Designing a minibinder against the spore protease YyaC

The target is spore protease YyaC from Anaeromonas, possibly a single domain of it: MGIKKDFSIMYDDKYSEFMLGENLAEFIKRDPVIVCIGTDKCIGDSLGPLVGSLLKRDNIPITVYGTLSDPIHALNINRKINYIKMRHPLSFIIAIDACIGDKKEVGRLYVREGPVFPGKGVGKEIKSIGDISLVGMVDSTENDLKTSLYNIRLGFVMDMAEKIVKSIKMACDWDRMVVK

The starting design is a minibinder of 74 residues: MKLKKKKKFKKLLEEVAEEFKGVDEPFLERFYAWLEKKLEESDDDDDDDEDIDEDEVIDDVIEAAKKKKKKKKK

The two are predicted to dock like this:
Amino acid sequence: MGIKKDFSIMYDDKYSEFMLGENLAEFIKRDPVIVCIGTDKCIGDSLGPLVGSLLKRDNIPITVYGTLSDPIHALNINRKINYIKMRHPLSFIIAIDACIGDKKEVGRLYVREGPVFPGKGVGKEIKSIGDISLVGMVDSTENDLKTSLYNIRLGFVMDMAEKIVKSIKMACDWDRMVVK
Amino acid sequence: MKLKKKKKFKKLLEEVAEEFKGVDEPFLERFYAWLEKKLEESDDDDDDDEDIDEDEVIDDVIEAAKKKKKKKKK
């Protein structure tokens, strides 16, 4: 993939909601399908389905797949991707997922061109999804299992999810945000 | 009442947009509108004497303009 302008911000940055929403606005205008990946079987993998459930609870006027009660995860993702692309063959897709990486990037939200590759860490070839991806860094590759359990709280993942949801809501209202 | 503040802040936004070329005034207007909404949402605390702290708003607008510039720079 060529060099591409990426956006990222810490979820708890004072302006994260606004800056993330501003970066999503051009994609939200494309009437996208939002695909949230993950499952609540693991706190660190719950970011996507939390976002999906909150978007549906708040009645956001965007098609959303992937929730806590109907998750998209490694075991069903190929079937779910096929279904979504069949139902929405021309739709722009925003994929939402969690990742792990550098310790100092834990809490960072990324908007990137291109898809996510769910289940890449399990060593299987799995279909990708997303014209863009919104990814949250929930844990470090440097943590062992014990450290991971102490450092990943549901409240932390929920705070990240809420920021994403608020940013999407703001992006839906983008054209109405003016000083009168 | 609020009209005077809006005129003052629009002048601020024009000055910031001129200083940070590549940051358009509609971006800054949306940022100000968002900031005003956030202040209303946190207002249950209270008190105060709360006029909007003009220096803090100026700093916030400048910081948003800087973040917008960084996004384009990569």
């Amino acid at each position: 993939m060529g060099i591409k302008k990426d956006f990222s911000i810490m979820y708890d940055d004072k302006y994260s909601e606004f800056m993330l929403g501003e970066n999503l606005a051009e994609f939200i205008k494309r009437d996208p399908v939002i695909v949230c990946i993950g499952t609540d079987k693991c706190i660190g993998d719950s970011l996507g389905p939390l976002v999906g459930s909150l978007l549906k609870r708040d009645n956001i006027p965007i098609t959303v797949y992937g929730t806590l009660s109907d998750p998209i995860h490694a075991l069903n993702i190929n079937r779910k991707i096929n279904y979504i692309k069949m139902r929405h063959p021309l739709s722009f897709i925003i994929a939402i997922d969690a990742c792990i990486g550098d310790k100092k990037e834990v809490g960072r939200l990324y908007v990137r061109e291109g898809p996510v590759f769910p289940g890449k860490g399990v060593g299987k070839e799995i279909k990708s999804i997303g014209d863009i991806s919104l990814v949250g860094m929930v844990d470090s590759t440097e943590n062992d299992l014990k450290t991971s359990l102490y450092n990943i709280r549901l409240g932390f993942v929920m705070d990240m999810a809420e920021k994403i949801v608020k940013s999407i809501k703001m992006a839906c209202d983008w054209d109405r945000m003016v000083v009168k | 009442m609020k009209l005077k503040k809006k005129k003052k802040f629009k002048k601020l936004l024009e000055e910031v947009a001129e200083e940070f070329k590549g940051v358009d005034e509609p971006f800054l207007e949306r940022f100000y509108a968002w900031l005003e909404k956030k202040l209303e949402e946190s207002d249950d605390d209270d008190d105060d004497d709360e006029d909007i702290d003009e220096d803090e708003v100026i700093d916030d607008v400048i910081e948003a303009a800087k973040k917008k510039k960084k996004k384009k720079k990569k």

The site joins two stretches of the target. One runs from Lys5 to Asn23 and includes the loop residue Tyr15 and the helical residues Glu17, Phe18, Met19 and Glu22. The other runs from Met170 through Trp174 into a tail ending at Lys180. The binder faces them mainly with its second and third helices. All structures and binding effects here are computed estimates, and only experiments could confirm them.

Each round makes substitutions in the binder and compares the result with the parent, the best design so far.

Round 1. What does E63W, in the third helix, do? Prediction: it is damaging. The parent's Glu63 rests against target Tyr15, but with tryptophan there is no reliable model of the complex. Two aromatic rings can stack well, yet this one may be too bulky for the space beside Tyr15. The starting design remains the parent.

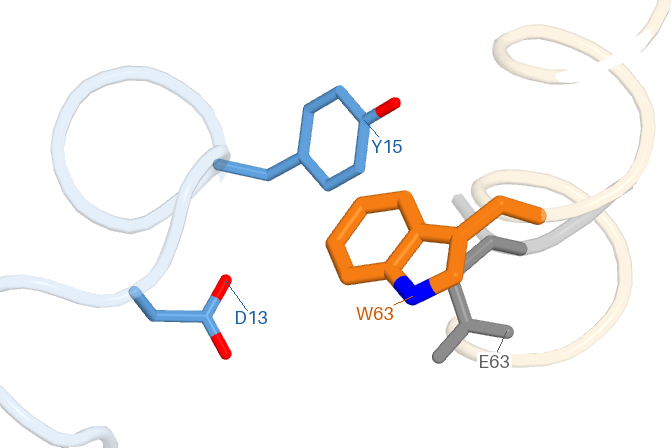
E63W near target Asp13 and Tyr15, with the old side chain gray, the new one orange and target residues blue. In every panel, a dashed line is a polar contact in that particular model; the discussion ignores those that don't recur across predictions.

Round 2. How do K6R, F27Y, A33S and K68N fare together? Prediction: the set is damaging and is dropped. In the parent, Phe27 lies against target Phe18, Met19 and Glu22, and Lys68 forms a salt bridge with that glutamate. Binder Lys6 touches target Val179, and binder Ala33 grazes the same tail. The variant has no trustworthy pose. Removing the charge at 68 or adding hydroxyls near nonpolar surfaces could be responsible, but the effects cannot be separated.

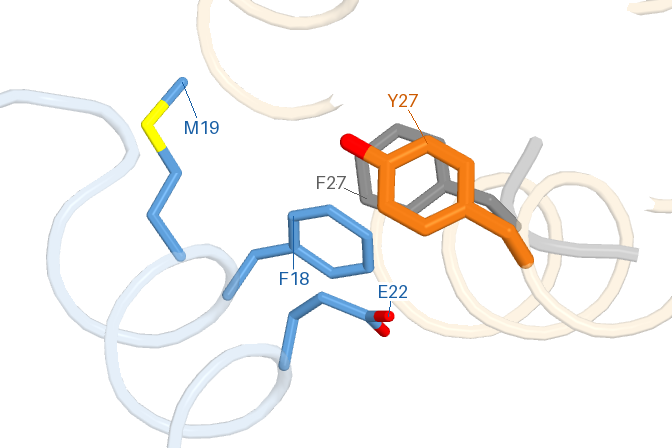
F27Y with target Phe18, Met19 and Glu22.

Round 3. What follows from Y32R with E56H? Prediction: severe damage, so the parent stays. Binder Tyr32 covers target Val179, while binder Glu56 only brushes target Lys14, and the variant cannot be placed with confidence. Arginine is a poor chemical match for valine, and histidine gives up a negative charge near a lysine. Either could contribute.

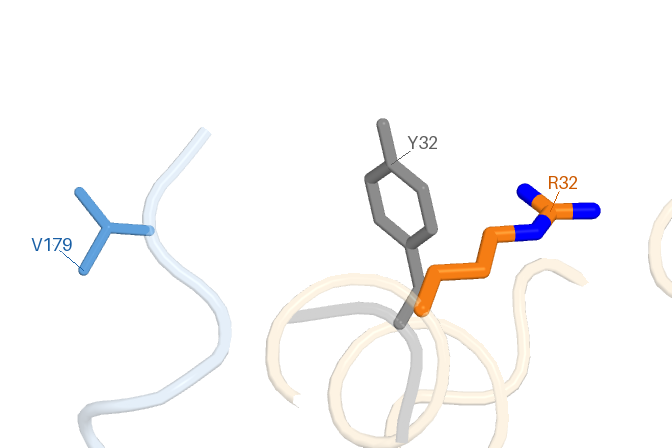
Y32R beside target Val179.

Round 4. Can the second helix take W34L? Prediction: this substitution is severely damaging and is discarded. Binder Trp34 spans target Tyr15, Glu17, Phe18, Met170 and Met177, and hydrogen-bonds to Glu17. With leucine, no dependable pose emerges. Leucine is hydrophobic too, but it lacks the broad ring and its NH donor, which suggests that hydrophobicity alone is not enough here.

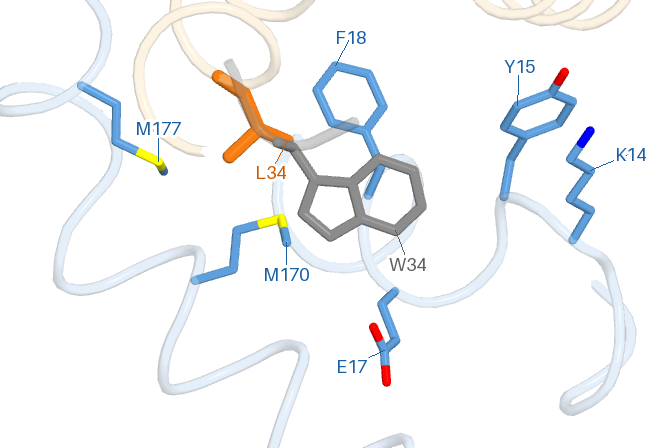
W34L among target Lys14, Tyr15, Glu17, Phe18, Met170 and Met177.

Round 5. What about E14K with R30K? Prediction: the pair is advantageous and becomes the parent. Binder position 14, in the first helix, has no lasting target contact before or after. Binder Lys30 does what the arginine did, lying along target Phe18, Trp174 and Met177 and hydrogen-bonding to the Trp174 backbone. Both residues offer a nonpolar stem and a charged tip, and the contacts do not explain the gain.

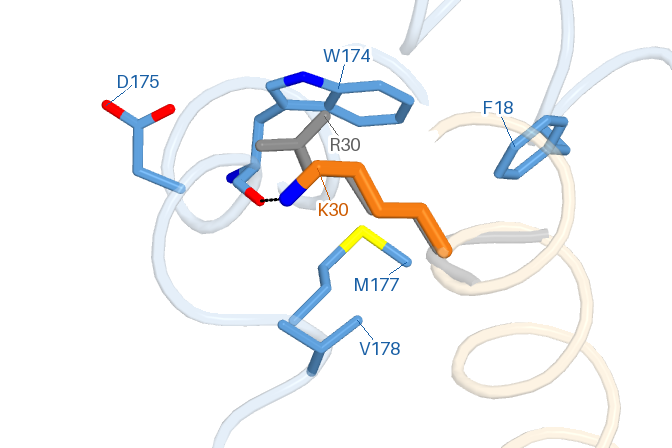
R30K with target Phe18, Trp174, Asp175, Met177 and Val178.

Round 6. Does the added hydroxyl of F31Y matter? Prediction: it is damaging, and Phe31 stays. Either ring sits against target Tyr15 and Phe18. Nearby, binder Ala33 and Ala64 pick up target Val178 and Tyr15 respectively, while binder Phe27 loses target Met19. The hydroxyl may be awkward to accommodate in this largely nonpolar spot, although the contacts give no clear cause.

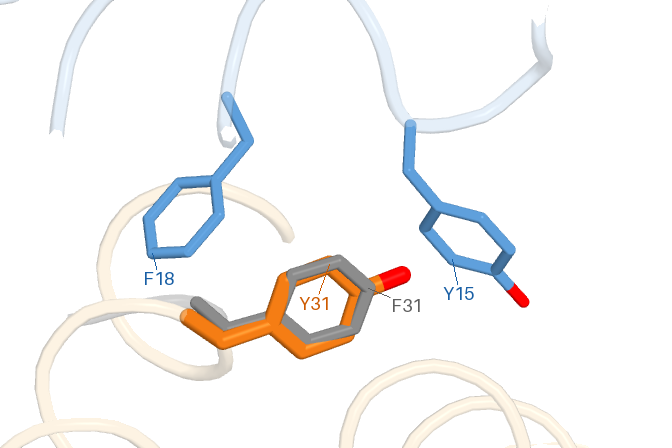
F31Y against target Tyr15 and Phe18.

Round 7. What happens with E29R, E40A, D44G and D60H? Prediction: the combination is damaging and is set aside. Of these positions, only 60 steadily touches the target in the parent, where the aspartate pairs with target Lys14 and both hydrogen-bonds to and leans on Tyr15. Histidine keeps none of this. The binder shifts, separating its Trp34 from target Met177, its Glu63 from Tyr15 and its Lys67 from Asp13. D60H is the likeliest cause, though it is not tested alone.

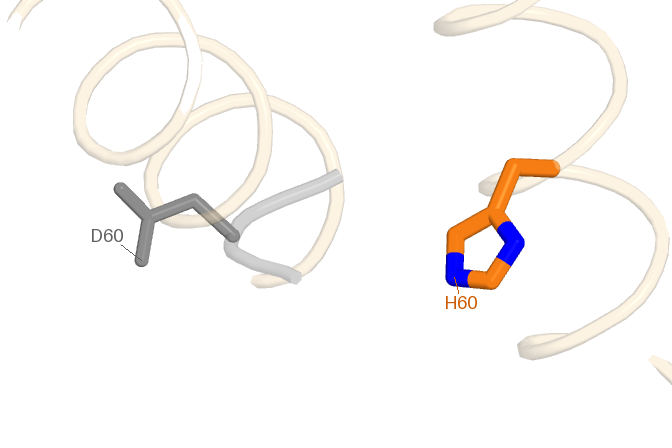
D60H, with the old binder laid onto the new pose and no target residue close enough to draw.

Round 8. How does the design respond to K30R with W34Y? Prediction: the pair is damaging, leaving the parent unchanged. Binder Arg30 keeps the lysine's contacts and adds a salt bridge to target Asp175. Binder Tyr34 still reaches target Phe18 and Met170, but loses Met177 and the hydrogen bond to Glu17. The smaller ring plausibly costs more than the salt bridge returns, although the return to arginine may itself contribute.

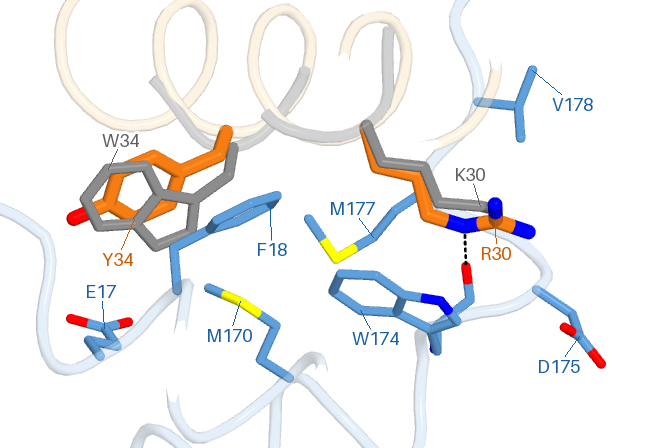
K30R and W34Y with target Glu17, Phe18, Met170, Trp174, Asp175, Met177 and Val178.

Round 9. What is the effect of F31Q with K68F? Prediction: these substitutions are severely damaging and are not kept. The parent sets Phe31 against target Tyr15 and Phe18 and pairs Lys68 with target Glu22, whereas the variant finds no credible pose. A polar amide replaces the ring that faces aromatic residues, and a ring replaces the charge that faces an acid. Both look like mismatches.

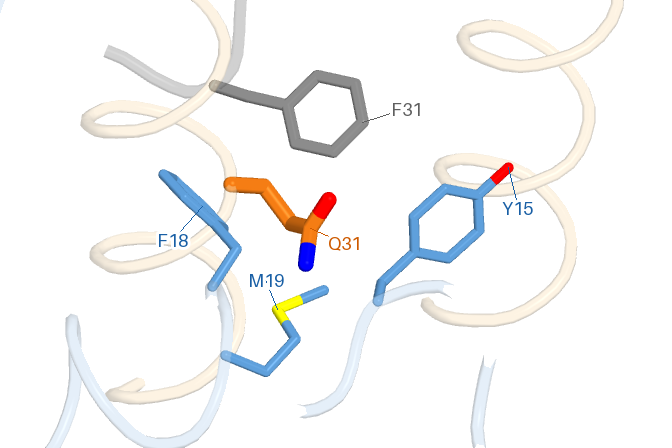
F31Q laid onto the earlier design's pose, with target Tyr15, Phe18 and Met19.

Round 10. Where do E29K, K30N, F31Y and E40Q lead? Prediction: to severe damage, with the parent retained. Binder positions 29 and 40 have no steady target contact in the parent, and the variant's placement is uncertain. F31Y is already unfavorable alone. Asparagine at 30 may add to the cost, being probably too short to lie across target Phe18 and Met177 and still reach the Trp174 backbone.

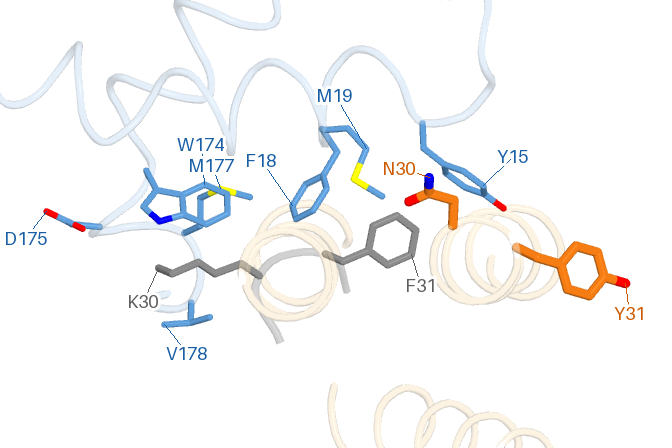
K30N and F31Y laid onto the earlier design's pose, with target Tyr15, Phe18, Met19, Trp174, Asp175, Met177 and Val178.

Round 11. What do the charge reversals E40K and K74E do? Prediction: they are tolerated, with no real change, and are not carried forward. Neither binder position, one in the second helix and one at the chain's end, holds a target contact before or after, which may explain the indifference. Binder Trp34 loses touch with target Met177 at no evident cost.

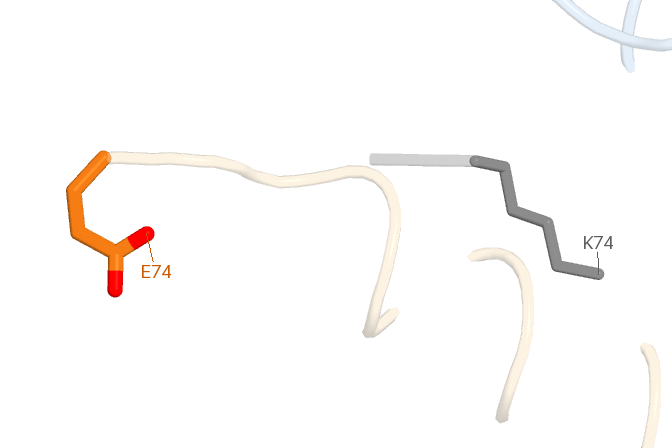
K74E, with the old binder laid onto the new pose and no target residue near enough to show.

Round 12. What comes of A64V, in the third helix? Prediction: valine is advantageous and enters the parent. Binder Ala64 hardly reaches target Met19, whereas Val64 nestles against Tyr15, Phe18 and Met19. Elsewhere, binder Ala33 gains target Val178 and binder Phe27 loses Met19. This lone substitution earns the credit, probably because its added methyl groups fill a nonpolar gap.

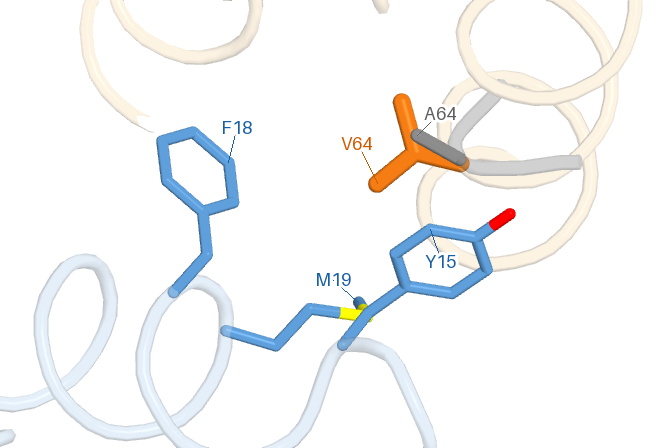
A64V with target Tyr15, Phe18 and Met19.

Round 13. How does V61I with K71E turn out? Prediction: the pair is advantageous, and both are kept. Binder position 61 stays clear of the target. Binder Glu71 retains the lysine's contact with target Phe7 and trades a hydrogen bond to the Ser8 backbone for one to Asn23. It also sits near the like-charged target Glu22, and binder Lys67 loses Met19. The new bond may help, as may isoleucine's packing within the binder, but these mixed changes do not settle it.

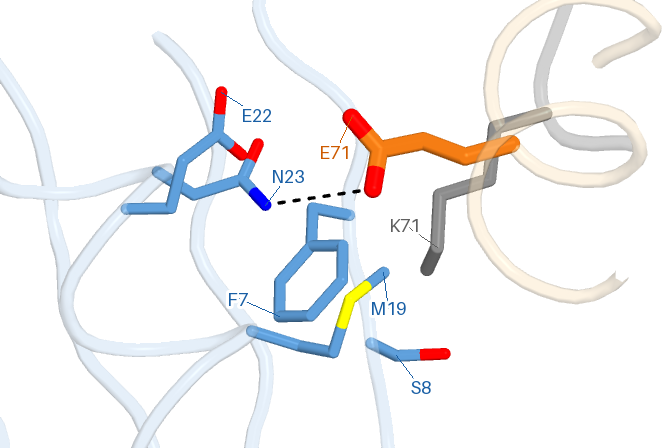
K71E with target Phe7, Ser8, Met19, Glu22 and Asn23.

Round 14. Does lengthening two acids, D59E and D60E, make a difference? Prediction: the pair is tolerated but brings no gain, so the aspartates stay. Binder position 59 loses a faint touch on target Tyr15. Binder Glu60 keeps the hydrogen bond and packing with Tyr15 but not the salt bridge to target Lys14. Binder Glu40 and Val64 also part from target Lys180 and Met19 respectively. Set beside round 7, this suggests that position 60 matters more for holding Tyr15 than for pairing with Lys14.

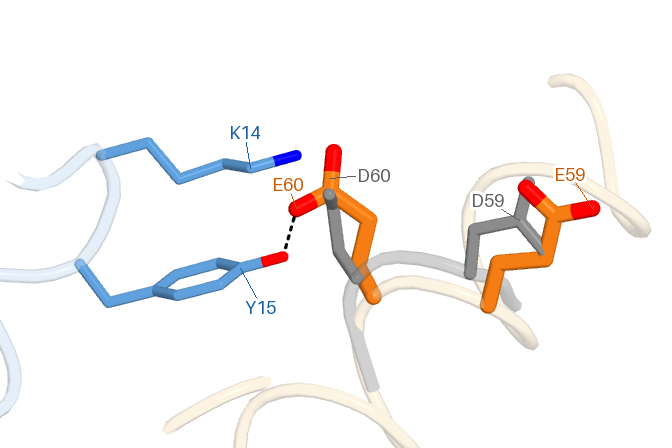
D60E and D59E near target Lys14 and Tyr15.

Round 15. What results from Y32L, E63N and K72L? Prediction: together they are advantageous, giving a new parent. Binder Leu32 covers target Val179 as the tyrosine did, a natural match of aliphatic side chains. The compact binder Asn63 stays against target Tyr15 and adds a hydrogen bond to it. Binder position 72 makes no steady contact, and the salt bridge from binder Glu40 to target Lys180 disappears. The added hydrogen bond is a plausible source of the gain, but no variant isolates it.

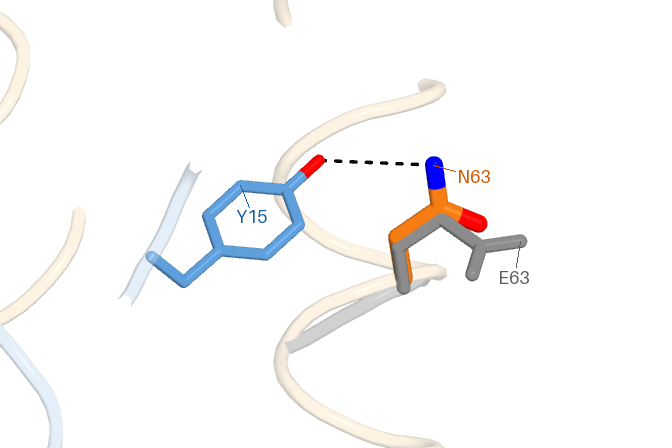
E63N beside target Tyr15.

Round 16. What does K67M change? Prediction: methionine is tolerated, about level with the parent, and lysine is retained. Binder Lys67 lies along target Tyr15 and Met19 and forms a salt bridge with Asp13. Methionine keeps the first two partners and exchanges Asp13 for target Ile9, while binder Val64 loses Tyr15. New nonpolar contact may offset the lost charge pair.

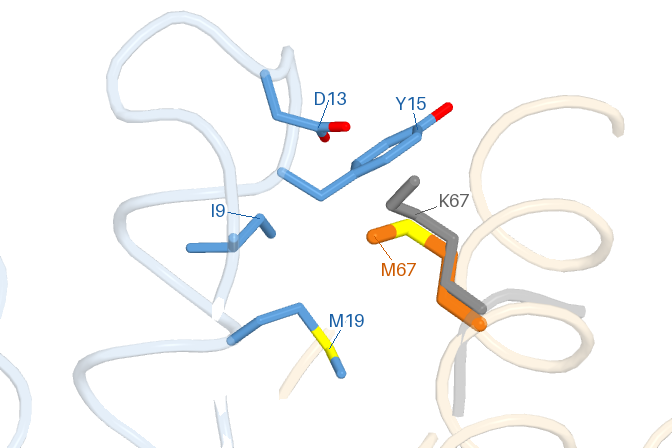
K67M with target Ile9, Asp13, Tyr15 and Met19.

Round 17. How do K10E, F20Q, E36L and K74Q perform? Prediction: the set is advantageous and is adopted. Binder positions 10 and 20 have no steady target contact in either design. Position 36 gives up a hydrogen bond to the backbone of target Lys180 and only grazes Val179, while position 74 skims target Lys5 in place of Asp6. Binder Val64 loses target Phe18. These contacts do not account for the improvement.

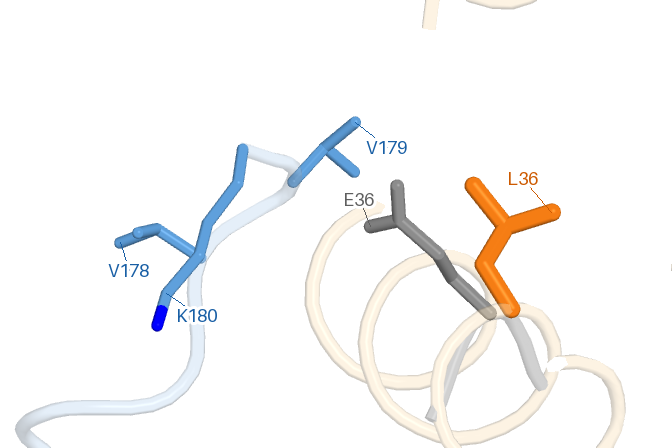
E36L near target Val178, Val179 and Lys180.

The round 17 design is the best overall, with a confidently modelled interface and a large predicted advantage over the start: MKLKKKKKFEKLLKEVAEEQKGVDEPFLEKFLAWLLKKLEESDDDDDDDEDIDEDEVIDDIINVAKKKKKELKQ

It carries the substitutions from rounds 5, 12, 13, 15 and 17.

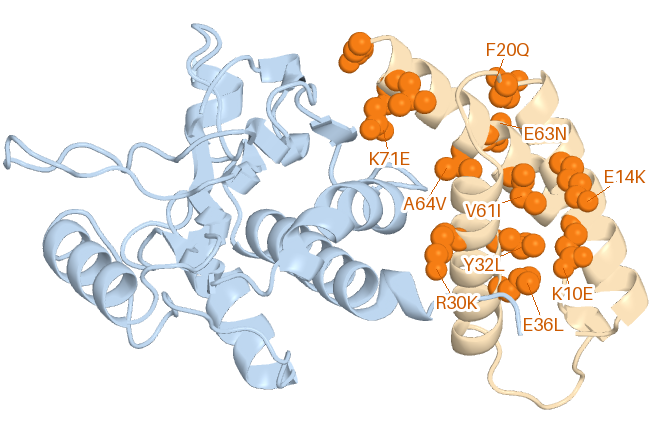
The final complex, with the target pale blue, the binder pale orange and side chains that differ from the start as orange spheres.

The predictions favor a binder that surrounds the target's Tyr15, Phe18 and Met19 with well-fitted nonpolar groups. The clearest preferences are tryptophan at 34, which also hydrogen-bonds to target Glu17, phenylalanine at 31 and valine at 64. Binder Phe27 extends this surface, and Leu32 and Ala33 cover the target's tail around Val179. Position 30 appears to need a long, positive side chain that lies across target Phe18 and bonds to the backbone at Trp174, with lysine in the best design.

Around that core, the models favor an acid at 60 and a compact polar residue at 63, both facing target Tyr15, and a long side chain at 67, either lysine or methionine. The best design also pairs its Lys38, Glu56 and Lys68 with target Glu17, Lys14 and Glu22 respectively, and its Glu71 with Asn23, though none of these is tested alone.

The predictions argue against shrinking Trp34, adding polarity at 31 or placing a bulky ring at 63. On weaker evidence from combined substitutions, they also discourage arginine at 32, asparagine at 30, histidine at 60 and removing the positive charge at 68.